# Design review: a minibinder for a Streptomyces RiboL-PSP-HEPN domain protein

The binder covers a mostly helical surface of its target, a RiboL-PSP-HEPN domain-containing protein from Streptomyces. Segments near the two ends of the target chain come together there, mixing nonpolar side chains with polar and charged ones. The sequence shown may be a single domain of the protein.

Target sequence: MGGADLSAGPLTTSGEKTILEIASLISRATEHDIGSNIVNFATLAEAHVDRALKKLIDLSGALENRVGHQFYKELHDSIYRSWDSRYKWISQAFDVNIAGAKFAQDFKLLIELRNAIVHGGGRLTAMQTAKIPQMMKLKDGMSRILHAEIHGHDIFLDQRAANAAAKVCREYIIQFDTAVISLHKSFDV

Starting binder, with 64 residues and three helices: MKTRAEKVAEGIELFDQFLDFKDKDPSEYTPEQREISRKFIRILYEDNISAFELRDRLRELKAQ

Modelled complex:
């Protein structure tokens, strides 16, 4: 990733579909569903990455025999349980090293915001508040990048947060597809 | 060379057209629908124009 311009390249079919799905959600968005739309944007982008990773595994030949199929079946939940695991597989198995890039760091903040909305009931979760320095860093990033203001542990969202979430997702999908296609020519999903 | 205002105007029209088939599975798009969707994505992608901006502008036009 070292400083190279990750400008707009070709998108995968799944990447194009995902951008259109986000646009469809935006067409119906209201001020009363900001949180649910942020969750849906993040989830759609995540689903795109999961489809791409499965396709890379398919194309690798790992699932061409019964033993390989059984290993994948046993590992499935582990692979897709966390973003650390997704990036470990993408990097170590497929040489796509994007986790340190700004677009991926911004998306990581969005995933944390989704976790707080869904699992924290609109508050930072116990895991997010467990260590003060990490919590403060998280609150700062959510405010600066996502316009999600946190007072105590309570999350306050307005239209700016929905705008930022959509932008972070679009940028992630574009840069993710560009990075994968740069290393795996002719890749599509 | 198009100005930003011209690109936004084009984006509004493409968004409006896309909304006619937004719930359709992309595998079932007609060639015309495919072309509309690709042009719309290009506006969002190449010109970094906000879909929320286009949605707001479209709603303003329809409220007239």
């Amino acid at each position: 990733m070292g400083g190279a311009d990750l400008s707009a390249g070709p998108l995968t079919t799944s990447g194009e579909k995902t951008i259109l799905e986000i646009a469809s959600l935006i067409s119906r968005a209201t001020e009363h569903d900001i949180g649910s739309n942020i969750v849906n944007f993040a989830t759609l982008a995540e689903a795109h990455v999961d489809r791409a990773l499965k396709k890379l595994i398919d194309l690798s030949g790992a699932l061409e025999n019964r033993v390989g199929h059984q290993f994948y079946k046993e590992l499935h939940d582990s692979i897709y349980r966390s973003w650390d695991s997704r990036y470990k597989w993408i990097s170590q198995a497929f040489d796509v090293n994007i986790a340190g890039a700004k677009f991926a760091q911004d998306f990581k903040l969005l995933i944390e915001l989704r976790n707080a909305i869904v699992h924290g009931g609109g508050r930072l979760t116990a895991m997010q508040t467990a260590k003060i320095p990490q919590m403060m860093k998280l609150k700062d990033g959510m405010s600066r990048i996502l316009h999600a203001e946190i007072h105590g542990h309570d999350i306050f969202l307005d239209q700016r947060a929905a705008n930022a979430a959509a932008k972070v997702c679009r940028e992630y999908i574009i840069q993710f597809d560009t990075a994968v296609i740069s290393l795996h020519k002719s890749f599509d999903v | 060379m198009k100005t930003r205002a011209e690109k936004v105007a084009e984006g509004i029209e493409l968004f409006d057209q896309f909304l006619d088939f937004k719930d359709k599975d992309p595998s079932e798009y007609t060639p015309e629908q495919r072309e509309i969707s690709r042009k719309f994505i290009r506006i969002l992608y190449e010109d970094n124009i906000s879909a929320f901006e286009l949605r707001d502008r479209l709603r303003e036009l329809k409220a007239q």

Every structure and every effect on binding described here comes from computation, not from experiment. Each round makes one change to the incumbent, the best design so far, and is judged against it.

## Round 1: p.Ala51Lys

Once p.Ala51Lys is made, the binder is predicted to grip the target far more loosely than the incumbent does. Ala51, in the binder's third helix, rests against target Ile26. With lysine there, the model cannot place the binder reliably. A long, charged side chain probably has no room where a methyl group meets a nonpolar surface. Ala51 stays.

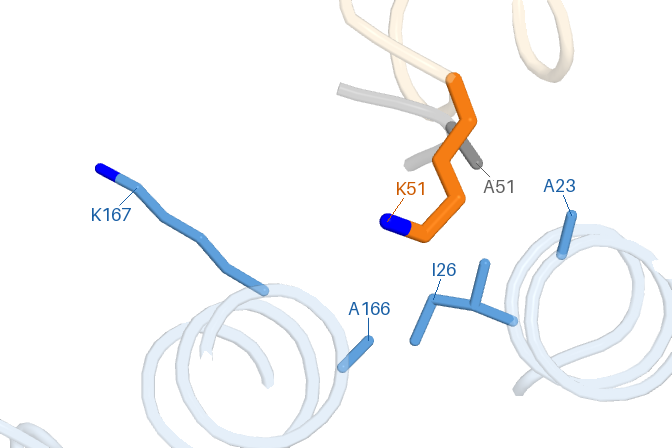
The p.Ala51Lys change near target Ala23, Ile26, Ala166 and Lys167, with the old side chain gray, the new one orange and target residues blue. Dashes in these pictures mark polar contacts in a single prediction; the text goes by what most predictions agree on, which may be fewer bonds.

## Round 2: p.Phe40His

The predicted outcome of p.Phe40His is a large loss of binding. Phe40, in the binder's second helix, lies against target Ala23, whereas histidine only grazes Ala23 and Leu20. Binder Phe18 takes over from Phe15 at target Ala23, and binder Arg55 stops resting on target Ser27. The smaller, more polar ring seems a poor cover for this nonpolar patch, and the change is dropped.

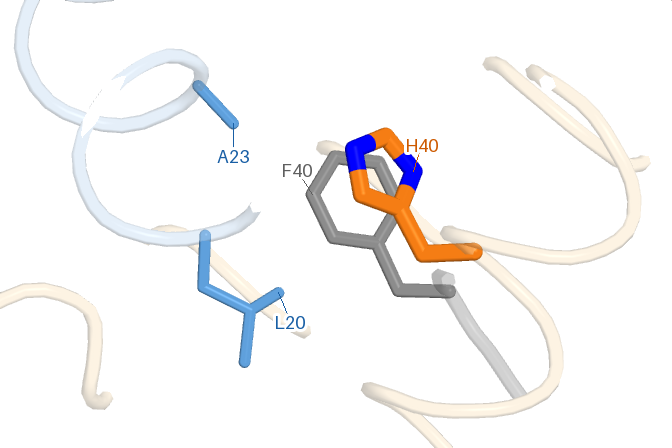
Binder p.Phe40His beside target Leu20 and Ala23.

## Round 3: p.Lys22Ile

Judged against the incumbent, the p.Lys22Ile variant's modelled hold is neither firmer nor looser. Lys22, in a binder loop, touches target Ser24 and brings its positive charge close to target Arg28. Isoleucine keeps the Ser24 contact and removes the like-charge pairing. That repulsion evidently costs little, perhaps because water screens it. The incumbent stands.

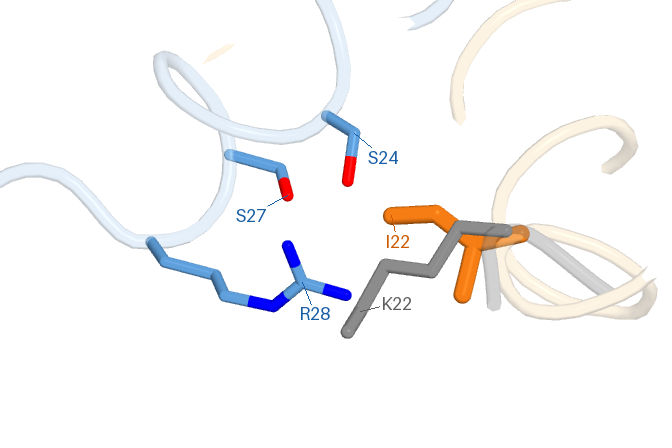
Binder p.Lys22Ile with target Ser24, Ser27 and Arg28.

## Round 4: p.Phe40Tyr

With p.Phe40Tyr, the binder is expected to grip more loosely than the incumbent does. Tyrosine still lies against target Ala23, but the shifts seen with histidine recur: binder Phe18 replaces Phe15 at Ala23, and binder Arg55 loses its packing against target Ser27. Keeping the six-membered ring may limit the damage, while the added hydroxyl appears unwelcome on this nonpolar patch. Phe40 is retained.

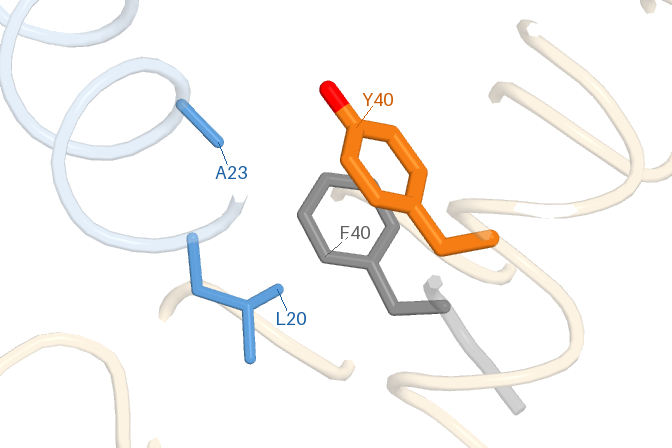
Target Leu20 and Ala23 next to the binder's p.Phe40Tyr change.

## Round 5: p.Leu19Arg

The computed outcome of p.Leu19Arg is a loss of binding. Leu19, in the binder's first helix, touches target Ser27, and so does arginine. Binder Phe18 again replaces Phe15 at target Ala23. These contacts do not explain the loss well. One possibility is that extra positive charge is unfavorable so near target Arg28. The change is set aside.

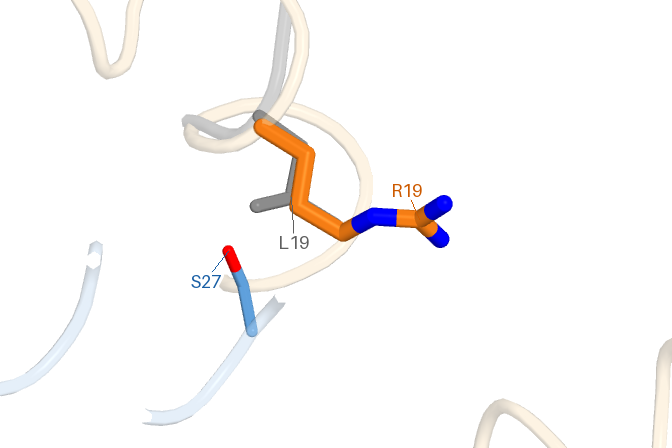
Binder p.Leu19Arg opposite target Ser27.

## Round 6: p.Phe18Met

The p.Phe18Met variant's predicted hold is about as firm as the incumbent's. Phe18, in the binder's first helix, spans target Leu20 and Ser24, while methionine reaches only Leu20. Binder Ser37 also leaves Leu20. Farther away, hydrogen bonds form from binder Ser50 to target Asn163 and from binder Arg55 to target Gln159. A flexible nonpolar side chain appears adequate here, but Phe18 remains.

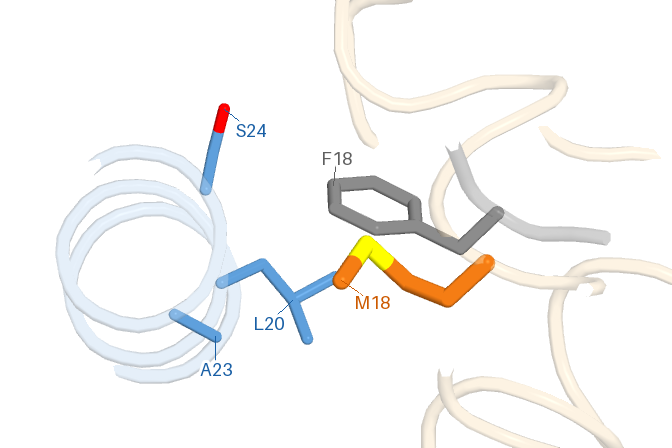
Binder p.Phe18Met with target Leu20, Ala23 and Ser24.

## Round 7: p.Arg55Glu

After p.Arg55Glu, the binder is predicted to grip much more loosely than the incumbent does. Arg55, in the binder's third helix, lies along target Ile26 and Ser27 and hydrogen-bonds to the backbone of Ile26 and Ala29. The glutamate variant yields no trustworthy bound structure. Arginine can donate hydrogen bonds to the carbonyl oxygens exposed at a helix end, whereas the shorter, negative glutamate would probably repel them. Arg55 stays.

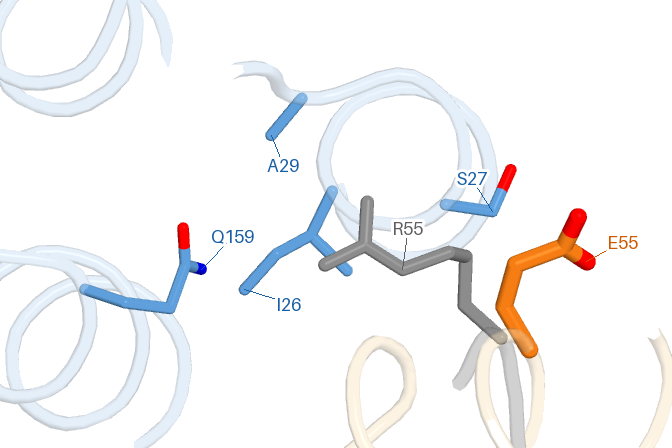
Binder p.Arg55Glu near target Ile26, Ser27, Ala29 and Gln159.

## Round 8: p.Phe52Thr

The modelled outcome of p.Phe52Thr is a steep loss of binding. From the binder's third helix, Phe52 fills a site formed by target Ile26, Ala29, Phe41, Gln159, Ala162 and Asn163. Threonine reaches only Gln159 and Asn163, forming a hydrogen bond with the latter. That bond apparently cannot pay for leaving the nonpolar part of the site empty. The change is discarded.

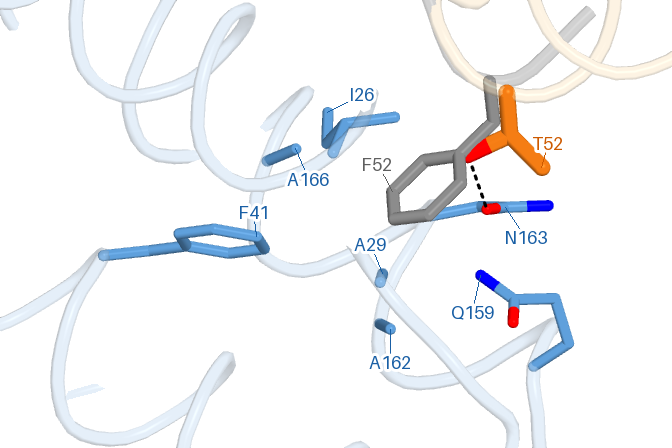
Binder p.Phe52Thr among target Ile26, Ala29, Phe41, Gln159, Ala162 and Asn163.

## Round 9: p.Ile41Lys

Judged against the incumbent, the p.Ile41Lys variant's predicted hold is far looser. Ile41, in the binder's second helix, nestles against target Glu16, Ile19 and Leu20. With lysine, no dependable binding arrangement emerges. Although Glu16 offers an opposite charge, the site probably needs a nonpolar side chain to cover Ile19 and Leu20. The binder keeps Ile41.

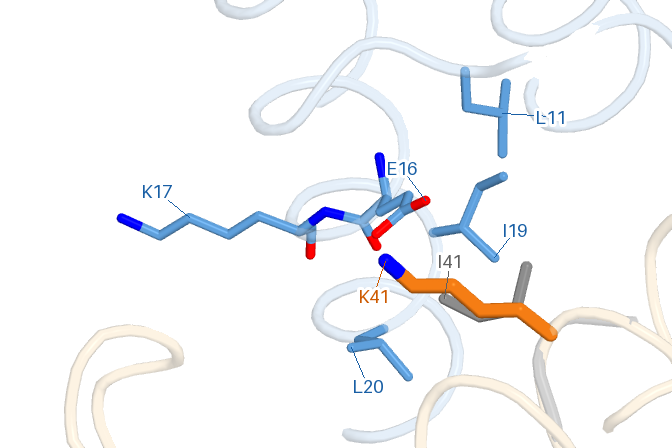
The p.Ile41Lys variant laid onto the earlier design's pose, with target Leu11, Glu16, Lys17, Ile19 and Leu20.

## Round 10: p.Phe52Tyr

Once p.Phe52Tyr is made, the binder is predicted to grip more tightly than the incumbent does. Tyrosine keeps the phenylalanine's contacts with target Ile26, Ala29, Phe41, Gln159, Ala162 and Asn163. Around it, binder Ser50 gains a hydrogen bond to target Asn163, and binder Arg55 and Asp56 gain bonds to target Gln159.

The ring supplies the bulk that threonine lacks, and its hydroxyl may suit the site's polar edge, though it shows no hydrogen bond of its own to the target. The Ser50 and Arg55 bonds also appear in round 6 without a gain, so they are unlikely to be the whole explanation. This variant becomes the incumbent.

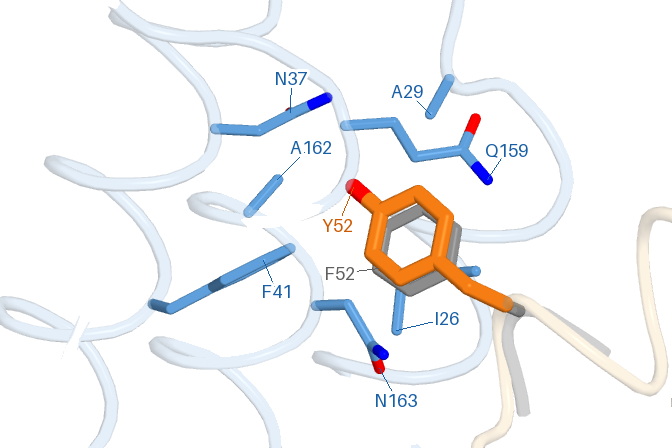
Binder p.Phe52Tyr among target Ile26, Ala29, Asn37, Phe41, Gln159, Ala162 and Asn163.

## Round 11: p.Phe40Lys

The expected outcome of p.Phe40Lys is a large loss of binding. The binder gives up the ring that covers target Ala23, and the model no longer settles on a credible complex. Histidine, tyrosine and lysine all add polarity here and all fare worse than phenylalanine, which suggests that the position needs a nonpolar side chain. The Tyr52 design remains the incumbent.

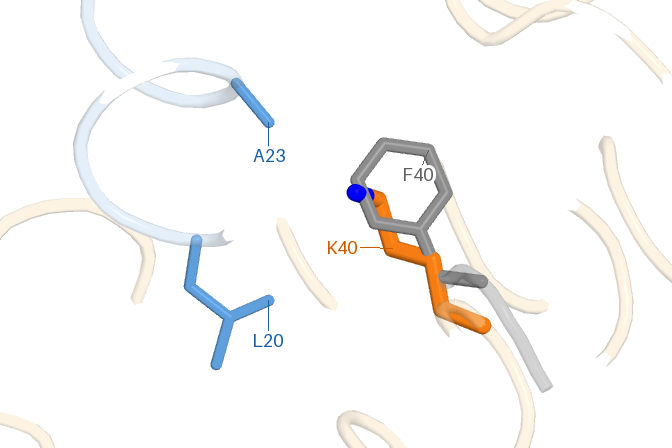
Binder p.Phe40Lys facing target Leu20 and Ala23.

## Round 12: p.Leu44Met

Compared with the incumbent, the p.Leu44Met variant has a firmer computed hold. Leu44, in the binder's second helix, leans on target Arg170 and makes a backbone hydrogen bond to it. Methionine merely brushes Arg170, but the following binder loop gains backbone hydrogen bonds, Asn48 with target Lys167 and Ile49 with target Arg170. Binder Leu19 loses its packing against target Ser27.

The benefit looks indirect: the unbranched, flexible methionine may let the loop settle against the target helix. Met44 is carried forward with Tyr52 in the new incumbent.

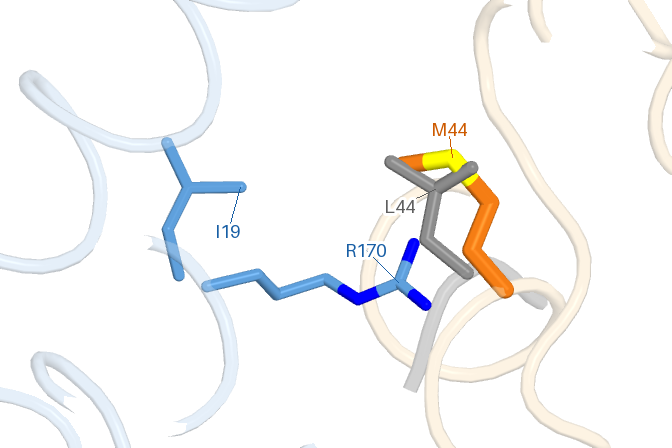
Binder p.Leu44Met with target Ile19 and Arg170.

## Round 13: p.Tyr45His

With p.Tyr45His, the binder is predicted to grip about as tightly as the incumbent does. Tyr45, in the binder's second helix, rests on target Glu171 and Ile174 and hydrogen-bonds to Gln175. Histidine touches target Ala8 and Ile174 and bonds to Glu171 instead. Binder Ser37 gains a hydrogen bond to target Glu16, binder Met44 closes on target Arg170, and binder Phe40 loses target Leu20. Either polar ring seems able to cover Ile174 and find a bonding partner. Tyr45 stays.

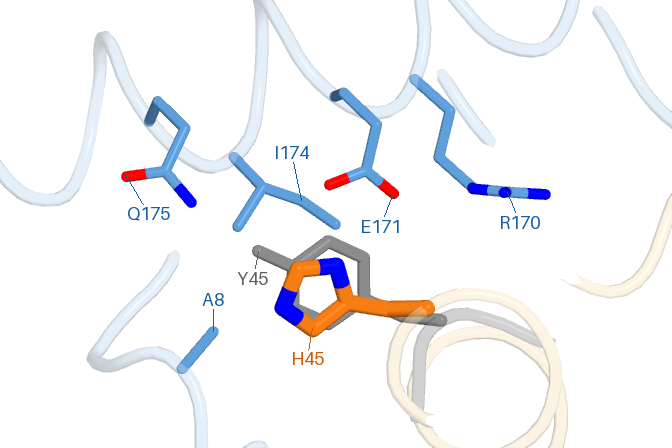
Binder p.Tyr45His near target Ala8, Arg170, Glu171, Ile174 and Gln175.

## Round 14: p.Lys39Arg

The predicted outcome of p.Lys39Arg is no real change in binding. Neither residue makes lasting contact with the target from this position in the binder's second helix, and the positive charge is preserved. Binder Arg55 loses its packing against target Ser27, apparently at little cost. The incumbent is unchanged.

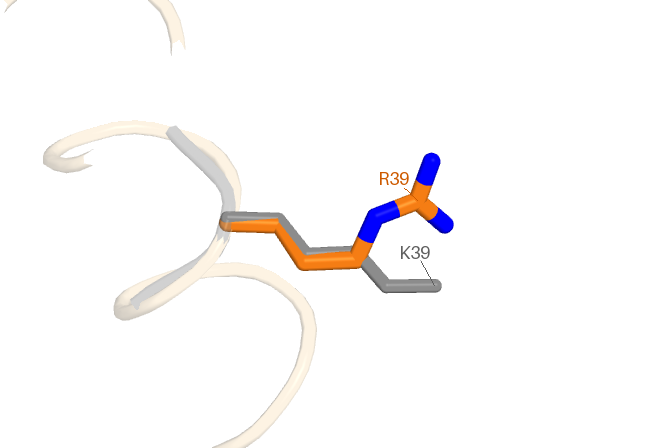
Binder p.Lys39Arg, with no target residue close enough to be drawn.

## Round 15: p.Ile49Asp

Judged against the incumbent, the p.Ile49Asp variant's modelled hold is much looser. Ile49 sits in the loop between the binder's second and third helices, and its link to the target is a backbone hydrogen bond with Arg170. With aspartate, the binder's placement becomes uncertain. Aspartate has the same backbone groups, so that bond alone does not explain the result. The isoleucine side chain may instead support the loop by packing within the binder. Ile49 is kept.

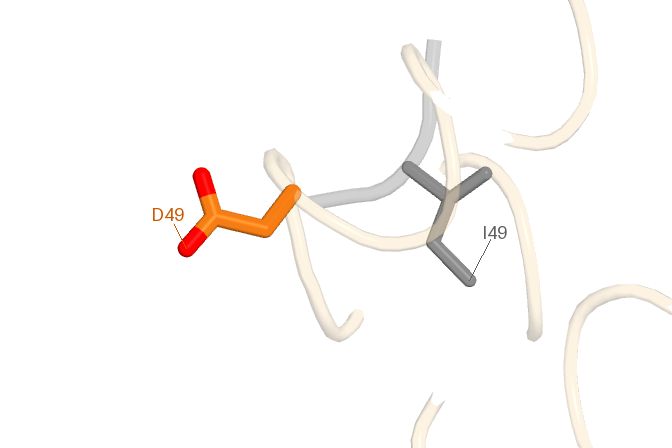
The p.Ile49Asp variant laid onto the earlier design's pose, with no target residue close enough to be drawn.

## Round 16: p.Lys22Gln

After p.Lys22Gln, the binder is expected to grip about as tightly as the incumbent does. In place of lysine's packing against target Ser24 and its like charge near Arg28, glutamine hydrogen-bonds to both. Binder Leu19 also regains target Ser27. As with isoleucine, tidier local chemistry brings no benefit, perhaps because water competes for these bonds at the interface edge. Lys22 remains.

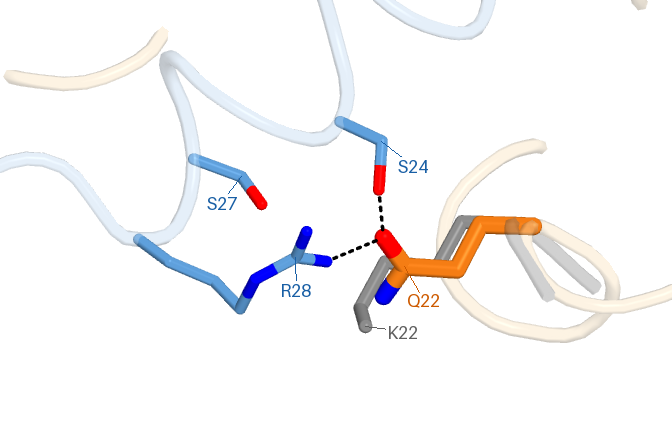
Target Ser24, Ser27 and Arg28 beside the binder's p.Lys22Gln change.

## Round 17: p.Arg42Ala

The computed outcome of p.Arg42Ala is no real change in binding. Arg42, in the binder's second helix, touches and hydrogen-bonds to target Ser7, while alanine only skims target Asp5 and Ser7. This contact near the target's N-terminus therefore seems to contribute little, in contrast to those of binder Arg55. The change is not adopted.

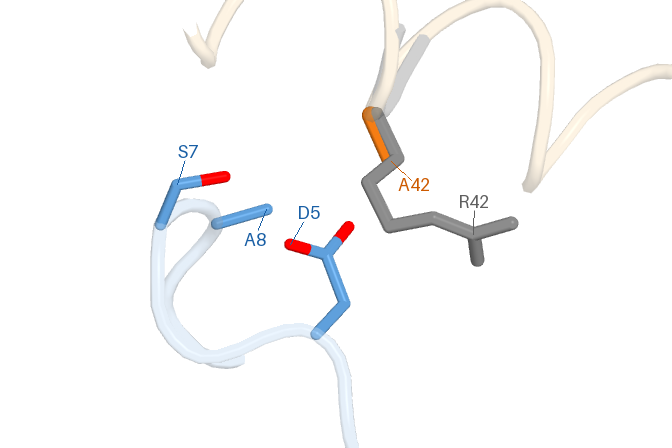
Binder p.Arg42Ala near target Asp5, Ser7 and Ala8.

## Round 18: p.Leu19Asp

Beside the incumbent, the p.Leu19Asp variant's predicted hold is neither firmer nor looser. Binder Leu19 now only grazes target Ser27, and aspartate hydrogen-bonds to it. Binder Phe18 gains target Ala23 and Ser24 as Phe15 loses Ala23. Binder Lys22 trades its packing against target Ser24 for a backbone hydrogen bond and no longer crowds target Arg28.

Position 19 apparently need not be nonpolar. Tolerance of aspartate fits the idea that positive charge hurts in round 5, although the two rounds start from different incumbents. Leu19 stays.

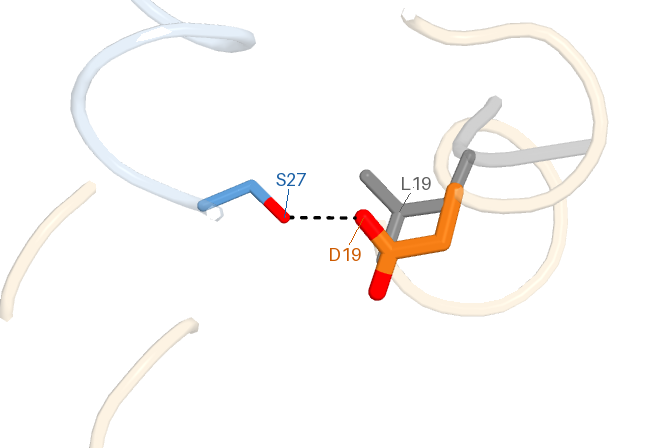
Binder p.Leu19Asp opposite target Ser27.

## The final design

The best design overall is the round 12 variant, p.Leu44Met/p.Phe52Tyr. It is predicted to bind far better than the starting design, and its interface is modelled with confidence.

Final sequence: MKTRAEKVAEGIELFDQFLDFKDKDPSEYTPEQREISRKFIRIMYEDNISAYELRDRLRELKAQ

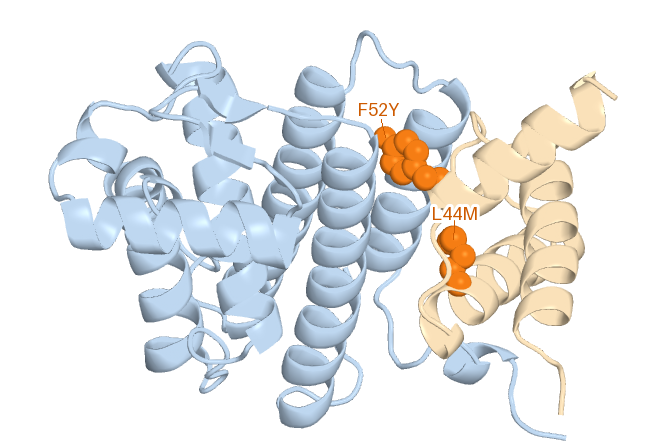
The whole final complex, with the target pale blue, the binder pale orange and the side chains changed from the start, Met44 and Tyr52, as orange spheres.

## What this target wants from a binder

The predictions favor a large aromatic side chain at binder position 52, with tyrosine the best of those tried, filling the site around target Ile26, Phe41 and Ala162. Beside it, they favor a small Ala51 against target Ile26, and Arg55 bonding to the backbone of target Ile26 and Ala29.

On the binder's second helix, the nonpolar Phe40 and Ile41 are preferred for covering target Ile19, Leu20 and Ala23. Methionine is favored over leucine at binder position 44, and Ile49 is worth preserving, both probably because they help present the loop backbone to target Lys167 and Arg170.

The models argue against charge at binder positions 41, 49 and 51, polarity at 40, a small residue at 52, an acid at 55 and arginine at 19. Binder positions 18, 22, 39, 42 and 45 tolerate the substitutions tried. Adding a peripheral hydrogen bond or relieving a like-charge pairing brings no predicted gain here, so the nonpolar contacts and backbone hydrogen bonds deserve priority.